The target was phosphopantetheine adenylyltransferase, an enzyme of coenzyme A biosynthesis, and the binder was a nanobody (VHH). All structures and outcomes were computed: each verdict came from a predicted model of the interface, with no binding experiment behind it.

Target sequence: MNLNNRMAVCPGSYDPVTNGHLDVIGRAAAIFDEVVVGVVNLPIRKGKTLFTAEERIGFIERATEHLGNVRAEAFSNLLVDFAQDLGAKSIVKGLRAISDFEYELEMHQLNRRQAPDVESVYLMASPQYSFLSSSGVKELATFGGNIQDLVPDYVAARLKEELSR

Starting design: QVQLVESGGGLVQPGGSLRLSCAASGITFSISWAGWYRQAPGKQRELVARSYTPDITIYADSVKGRFTISRDNDKSTVYLQMNSLKPEDTAVYYCNIARTDMFTDILSESWGQGTQVTVSS

Here is the predicted structure of the unmutated complex.
């Protein structure tokens, strides 16, 4: 394997991207020479996404344009295969708490069986985002909760537009 | 592995109150989302309230101002205080505990067995 140890993949559904995601992506961009934000494009797995893969990529690209070393790309294959296809050595994810690590350790061991040369790298999430996920943001928006500090402003506007349809 | 034990349901007259409890075991409760759903006969299960943290909660419009969700992380228990009950609140109420991940979103959900709430004269 000629994997690039200076390249990382930050995978997720990003439906939509949140400030918690962007915090982790930004910290990965400070550590690695290149970060590819891998946007999962498997609509059947969890039902339909709120935003298309192209919309989700657009949100990420706009939010990360200041970083210079971040790009977004959709994928529909196994994560480790996607990382190998890019030549990336590392998959980077955020952790909120020690209990998340037990789940992530199991997933890491499964990934190593498929691609032993691809490493998992975990960054501790900022405390203010410890509860945060895309489903939580969507649920808050649906029920009239405040999302202004949880996603970029243009994402908040798009969420309100989509959820009013 | 994860066990949810609901209690507090019953028969009550309109305008009455009930307090539902759901005790969780086999999960790290303090970082889990905890919620209450309900399902009336022939209807889809609907979210009633959710607690993301002790301070961040949501409610269905039909119960705002009447129901209060709360949690006690030391006892791994989520509560639903139901006041000013109406016949329309009659349903089986289900406790829901969700583990989440920032990137995968919801990792797993666990559901209680349900507790019947009946509001009638």
């Amino acid at each position: 394997m000629n994997l690039n140890n200076r390249m990382a993949v930050c995978p997720g559904s990003y439906d939509p991207v949140t400030n918690g995601h962007l915090d982790v992506i930004g910290r990965a961009a400070a550590i690695f020479d290149e970060v590819v934000v891998g946007v999962v494009n498997l609509p059947i797995r969890k039902g339909k996404t709120l935003f298309t893969a192209e919309e989700r990529i657009g949100f990420i690209e706009r939010a990360t344009e200041h970083l210079g070393n971040v790009r977004a790309e959709a994928f529909s294959n196994l994560l480790v295969d996607f990382a190998q296809d890019l030549g990336a050595k590392s998959i980077v994810k955020g952790l909120r708490a020690i209990s998340d690590f037990e789940y992530e350790l199991e997933m890491h061991q499964l990934n190593r069986r498929q691609a032993p040369d691809v490493e998992s790298v975990y960054l501790m999430a900022s405390p203010q985002y410890s509860f945060l996920s895309s489903s939580g943001v969507k649920e808050l928006a649906t029920f009239g909760g405040n999302i202004q500090d949880l996603v970029p402003d243009y994402v908040a506007a798009r969420l309100k537009e989509e959820l009013s349809r | 592995q994860v066990q949810l034990v609901e209690s507090g349901g019953g028969l009550v007259q309109p305008g009455g109150s009930l307090r539902l409890s759901c005790a969780a075991s086999g999960i790290t409760f303090s970082i889990s989302w905890a919620g209450w759903y309900r399902q009336a006969p022939g209807k889809q299960r609907e979210l009633v309230a959710r607690s993301y943290t002790p301070d961040i909660t949501i409610y269905a419009d039909s119960v705002k101002g009447r129901f209060t969700i709360s949690r006690d992380n030391d006892k791994s228990t989520v509560y639903l205080q139901m006041n000013s009950l109406k016949p329309e609140d009659t349903a089986v109420y289900y406790c829901n505990i969700a583990r989440t991940d920032m990137f995968t979103d919801i990792l797993s959900e666990s559901w209680g067995q349900g507790t019947q709430v009946t509001v009638s004269s």

Residues are numbered sequentially along each chain, not by an antibody scheme. In the starting design, the binder's CDR2 and framework Leu47 covered a target patch formed by Phe131 and the helical residues Glu139, Leu140 and Phe143. From CDR1, Trp33 hydrogen-bonded to the backbone of target Phe131. CDR3 reached further, setting Met102 and Phe103 against target His21 and its surroundings, and Asp105 beside target Ser133 and Ser135. Each candidate was built from, and compared with, the best design so far, called the template.

## Candidate 1: D101Q

Binder Asp101, in CDR3, sat near the like charges of target Asp100 and Glu104. With D101Q, predicted affinity was essentially unchanged, and the starting design remained the template. The glutamine touched target Asp100 and Tyr103 and hydrogen-bonded to Glu104. Since removing the acid brought no gain, the apparent repulsion had probably cost little.

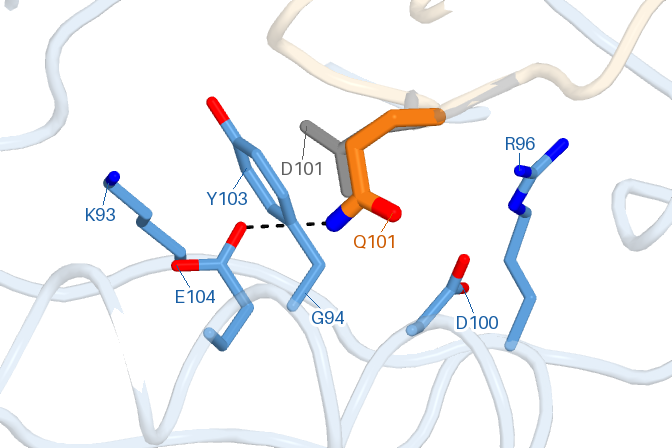
D101Q near target Asp100, Tyr103 and Glu104, with the old side chain in gray, the new one in orange and target residues in blue. Dashes in these pictures mark polar contacts in a single prediction; the discussion ignores those that don't recur across predictions.

## Candidate 2: Y52L

In CDR2, Tyr52 hydrogen-bonded to target Glu139 and rested against Leu140. The Y52L candidate scored far below the template and was dropped. It could not be placed reliably on the target. Leucine is hydrophobic but lacks the ring and hydroxyl, which suggested that nonpolar character alone was insufficient here.

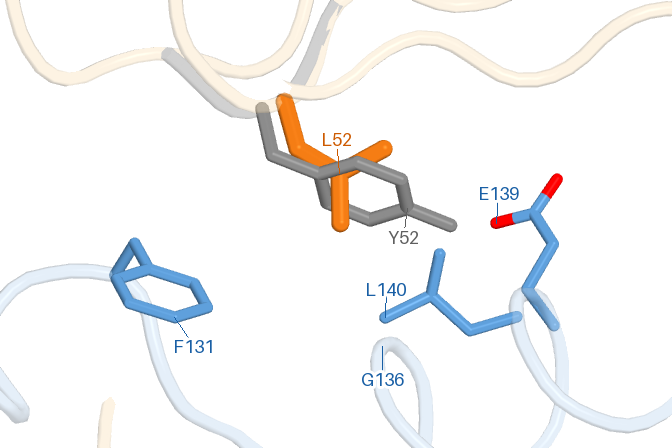
Y52L with target Phe131, Gly136, Glu139 and Leu140.

## Candidate 3: I58F/D101R

This candidate changed CDR2 Ile58, which lay against target Glu139 and Phe143, together with Asp101, near target Asp100 and Glu104. It came out far behind in the prediction, and neither mutation was kept. The model gave no dependable binding geometry. Phenylalanine may have been too bulky, or arginine unwelcome near basic target residues such as Arg96, but the two effects could not be separated.

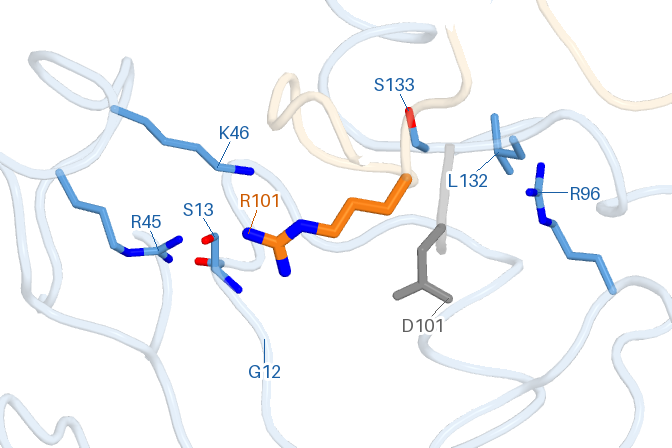
D101R, with the candidate overlaid on the template's pose, near target Arg45, Lys46 and Arg96.

## Candidate 4: I58N

I58N placed a polar amide where the binder's isoleucine had met target Glu139 and Phe143. Predicted affinity decreased sharply, so Ile58 stayed. The candidate's position on the target was uncertain. Asparagine probably made a poor partner for the Phe143 ring, since burying an amide is costly unless it finds hydrogen bonds.

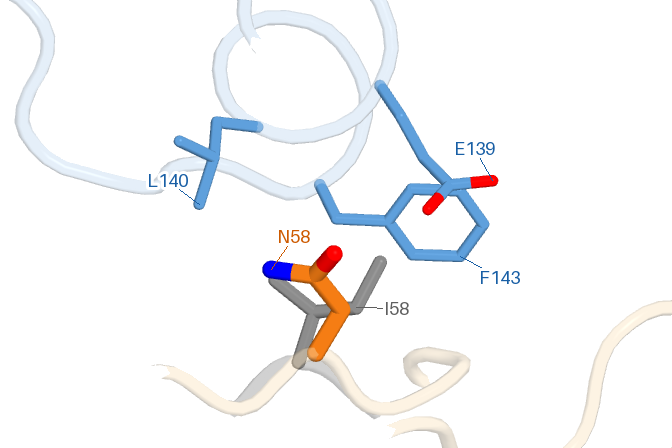
I58N, with the candidate overlaid on the template's pose, beside target Glu139, Leu140 and Phe143.

## Candidate 5: R50K/T100G

Arg50, in CDR2, formed a salt bridge with target Glu139, while Thr100, in CDR3, hydrogen-bonded to target Arg96 through both backbone and side chain. R50K/T100G scored far above the starting design and became the template.

Lys50 kept the salt bridge, and Gly100 kept the backbone hydrogen bond. Binder Ile31, Tyr52 and Ile56 gained contacts with target Ser130, Glu139 and Leu140, respectively. Binder Ile58 lost touch with Glu139, and Phe103 with target Tyr14 and His21. Glycine's small size and flexibility may have let the binder settle differently, although this candidate alone could not assign the gain to either mutation.

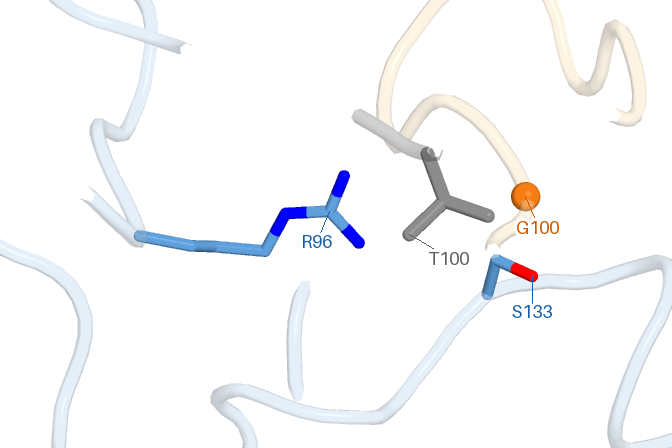
T100G beside target Arg96 and Ser133.

## Candidate 6: D105N

In the new template, CDR3 Asp105 contacted target Ser134, hydrogen-bonded to Ser135 and formed a salt bridge with Lys138. D105N was predicted to bind far more weakly and was set aside. No well-defined complex emerged. Asparagine nearly matches aspartate in shape but is neutral, so the carboxylate was probably needed to pair with the lysine and accept hydrogen bonds.

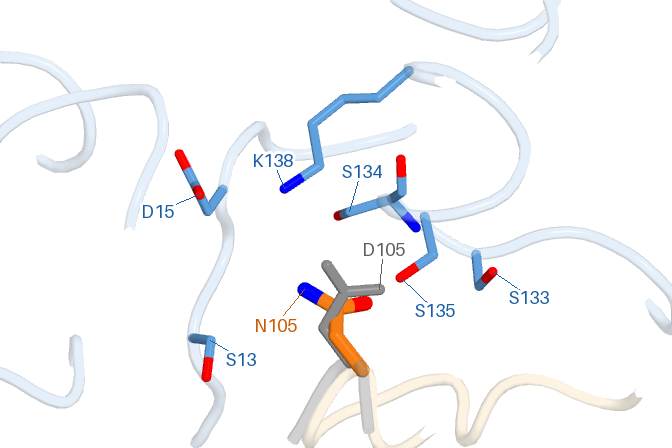
D105N among target Ser133, Ser134, Ser135 and Lys138.

## Candidate 7: Y52N

Binder Tyr52 now touched target Phe131, Glu139 and Leu140, still hydrogen-bonding to the glutamate. Y52N came out far behind the template in the prediction and was discarded. Its placement on the target was unreliable. Asparagine can donate a hydrogen bond but is short and covers little surface. Together with the leucine result, this suggested that the site called for tyrosine's combination of a broad ring and a polar tip.

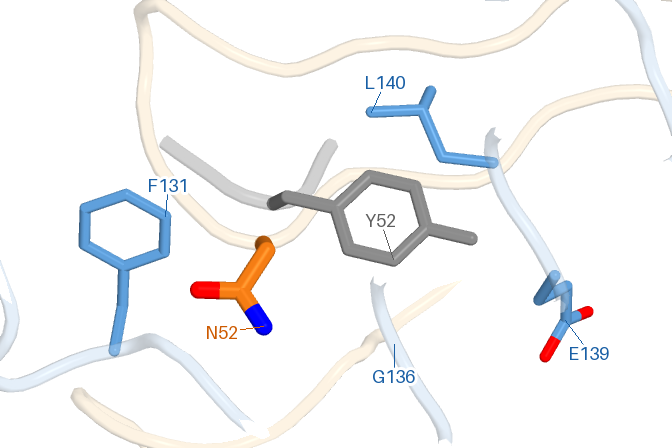
Y52N with target Phe131, Gly136, Glu139 and Leu140.

## Candidate 8: G100M

Binder Gly100 met the target only through its backbone hydrogen bond to Arg96. G100M caused a large decrease in predicted affinity, and glycine was retained.

Methionine preserved that bond and added contacts with target Ser133 and Ser135. Binder Ile58 and Phe103 regained the contacts lost in candidate 5, but Trp33 lost target Ser135, Tyr52 lost its packing against Glu139, and Phe103 lost Gly94. A side chain here appeared to push the interface partway back toward its arrangement with threonine, so the added contacts may have reflected crowding.

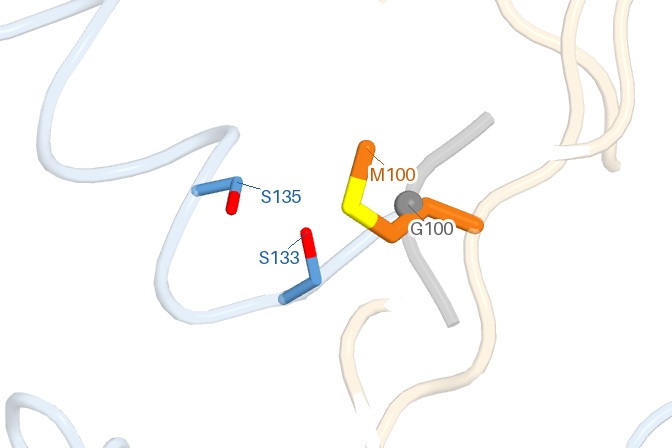
G100M beside target Ser133 and Ser135.

## Candidate 9: I31K/G100L

Ile31, in CDR1, touched target Ser130, and Gly100 held its backbone bond to target Arg96. The I31K/G100L candidate scored far below the template and was not carried forward. The model could not settle on how it sat. Leucine may have crowded position 100 as methionine seemed to, and lysine brought positive charge toward Arg96, but their separate contributions remained unknown.

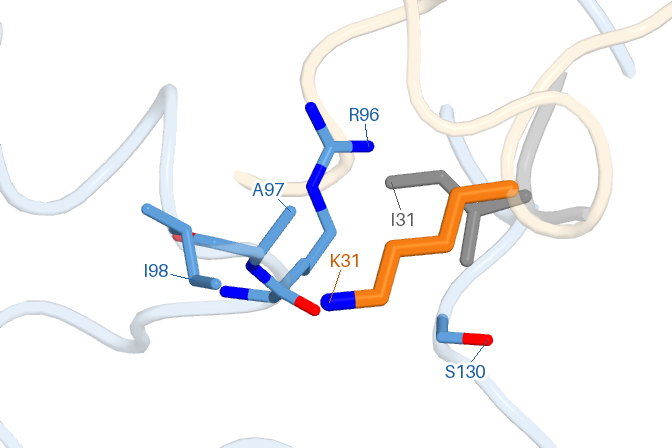
I31K, with the candidate overlaid on the template's pose, near target Arg96, Ala97 and Ser130.

## Candidate 10: R99S

The binder's Arg99, in CDR3, hydrogen-bonded to target Ser99 and formed a salt bridge with Asp100, while lying near the like charge of Arg96. R99S scored about level with the template, which was kept. The serine made no consistent target contact, and binder Asp101 came close to target Asp100. The arginine's attractions and repulsion may have roughly cancelled.

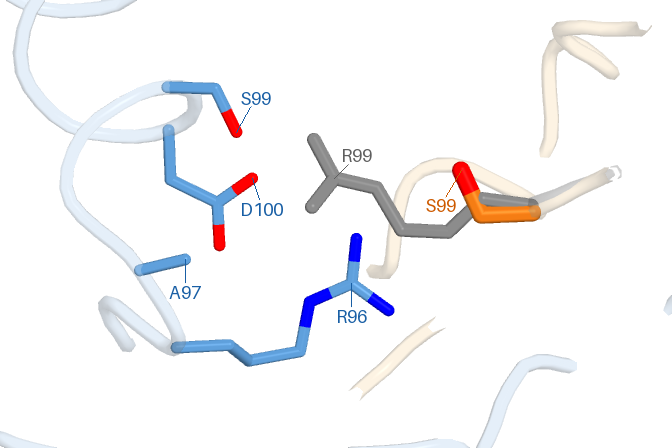
R99S near target Arg96, Ala97, Ser99 and Asp100.

## Candidate 11: I31L

I31L exchanged the binder's isoleucine, which touched target Ser130, for its isomer. The candidate was predicted to bind more weakly, so Ile31 remained. Leucine still reached Ser130 and also met target Ala97, so the contacts did not explain the decline. Isoleucine's branching close to the backbone may have suited the shape of CDR1 better.

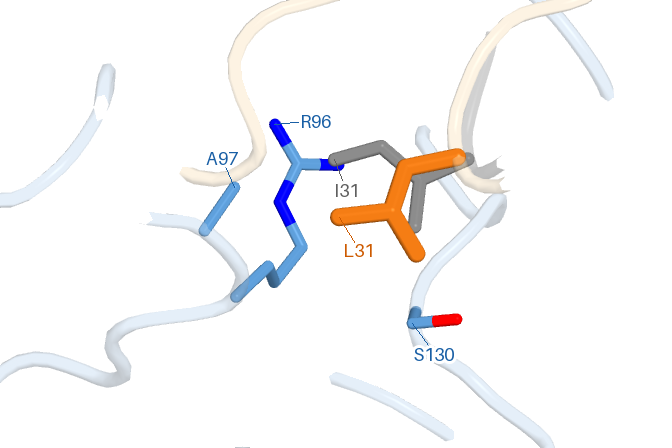
I31L near target Arg96, Ala97 and Ser130.

## Candidate 12: K50R

Binder Lys50 lay against target Glu139 and formed a salt bridge with it. K50R, which restored the starting residue, increased predicted affinity and gave the next template.

Arginine kept the salt bridge, and binder Ile58 gained contacts with target Glu139 and Leu140. The flat guanidinium group may have engaged the carboxylate better and helped seat CDR2. This design differed from the start only by T100G, so the large gain in candidate 5 could now be credited to the glycine.

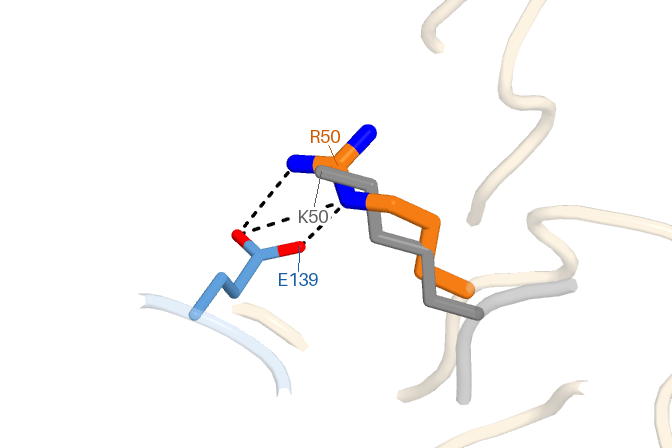
K50R beside target Glu139.

## Candidate 13: F103Y

The binder's Phe103, in CDR3, lay against target Gly12, Lys93 and Gly94, with its backbone hydrogen-bonded to Ser13. F103Y came out ahead in the prediction and was adopted as the template.

Tyrosine contacted target Gly12, His21 and Lys93, kept a backbone link to Ser13, and added a hydrogen bond to the backbone of Gly94. The hydroxyl probably satisfied a polar group that phenylalanine could only cover. Neighbouring contacts also shifted: binder Met102 left target Gly20, Thr104 lost its backbone bond to Ser13, and Asp101 moved away from Glu104, while Asp105 approached the like charge of Asp15.

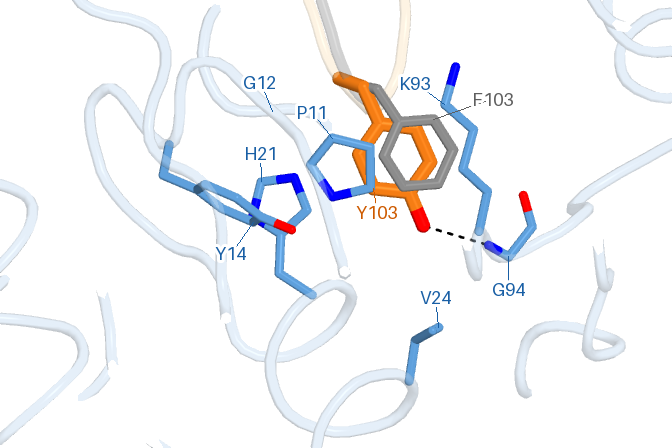
F103Y among target Gly12, His21, Lys93 and Gly94.

## Candidate 14: I56D

Ile56, in CDR2, rested against target Phe131 and Leu140. With I56D the candidate was predicted to bind far more weakly, and the template was unchanged. No trustworthy placement was obtained. Aspartate probably paid heavily for shedding water beside these nonpolar side chains, which offered nothing to offset its charge.

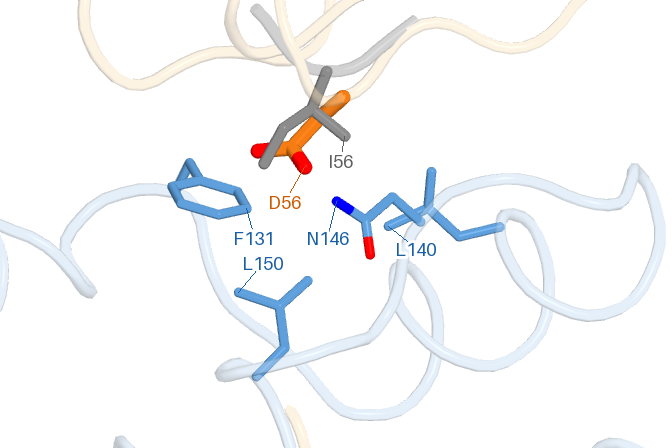
I56D, with the candidate overlaid on the template's pose, near target Phe131 and Leu140.

## Candidate 15: Y59R

Binder Tyr59, in CDR2, only grazed target Phe143. Y59R left predicted affinity about the same and was not adopted. Arginine made equally marginal contact with Phe143, consistent with a position at the edge of the interface.

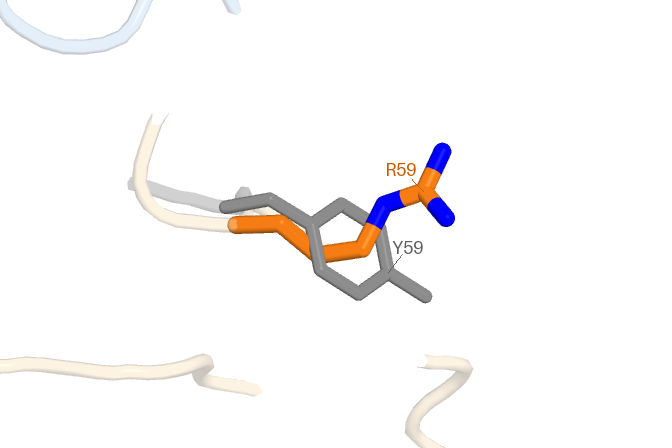
Y59R, with no target residue close enough to be drawn.

## Final design

The best design was candidate 13, which differed from the start by T100G/F103Y. It scored far above the starting design, and its interface was predicted with confidence.

Final sequence: QVQLVESGGGLVQPGGSLRLSCAASGITFSISWAGWYRQAPGKQRELVARSYTPDITIYADSVKGRFTISRDNDKSTVYLQMNSLKPEDTAVYYCNIARGDMYTDILSESWGQGTQVTVSS

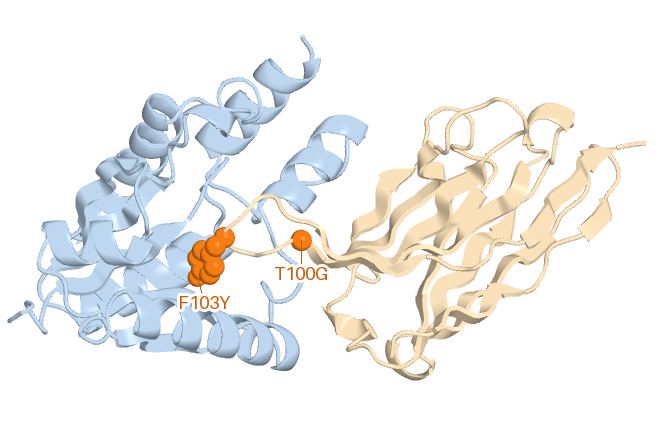
The final complex, with the target in pale blue, the binder in pale orange and the changes from the start, T100G/F103Y, as orange spheres.

## What the predictions favored

On the target patch formed by Phe131, Glu139, Leu140 and Phe143, the predictions favored nonpolar cover combined with polar partners for the glutamate. Binder Ile56 and Ile58 supplied the cover, Tyr52 supplied a ring and a hydrogen bond, and arginine at position 50 outscored lysine as the salt-bridge partner. In CDR1, isoleucine was preferred to leucine at position 31, for reasons that remained unclear.

In CDR3, the predictions favored glycine at position 100, bonded to target Arg96 through its backbone, and tyrosine at 103, reaching the backbone of target Gly94. They also favored an acid at 105, which formed salt bridges with target Arg45 and Lys138 in the final model. Binder positions 59, 99 and 101 each tolerated the single mutation tested there, without gain.

The changes to avoid were leucine or asparagine in place of Tyr52, charged or polar replacements for Ile56 and Ile58, added bulk at position 100, and neutralizing Asp105. Extra contacts alone did not ensure higher predicted affinity.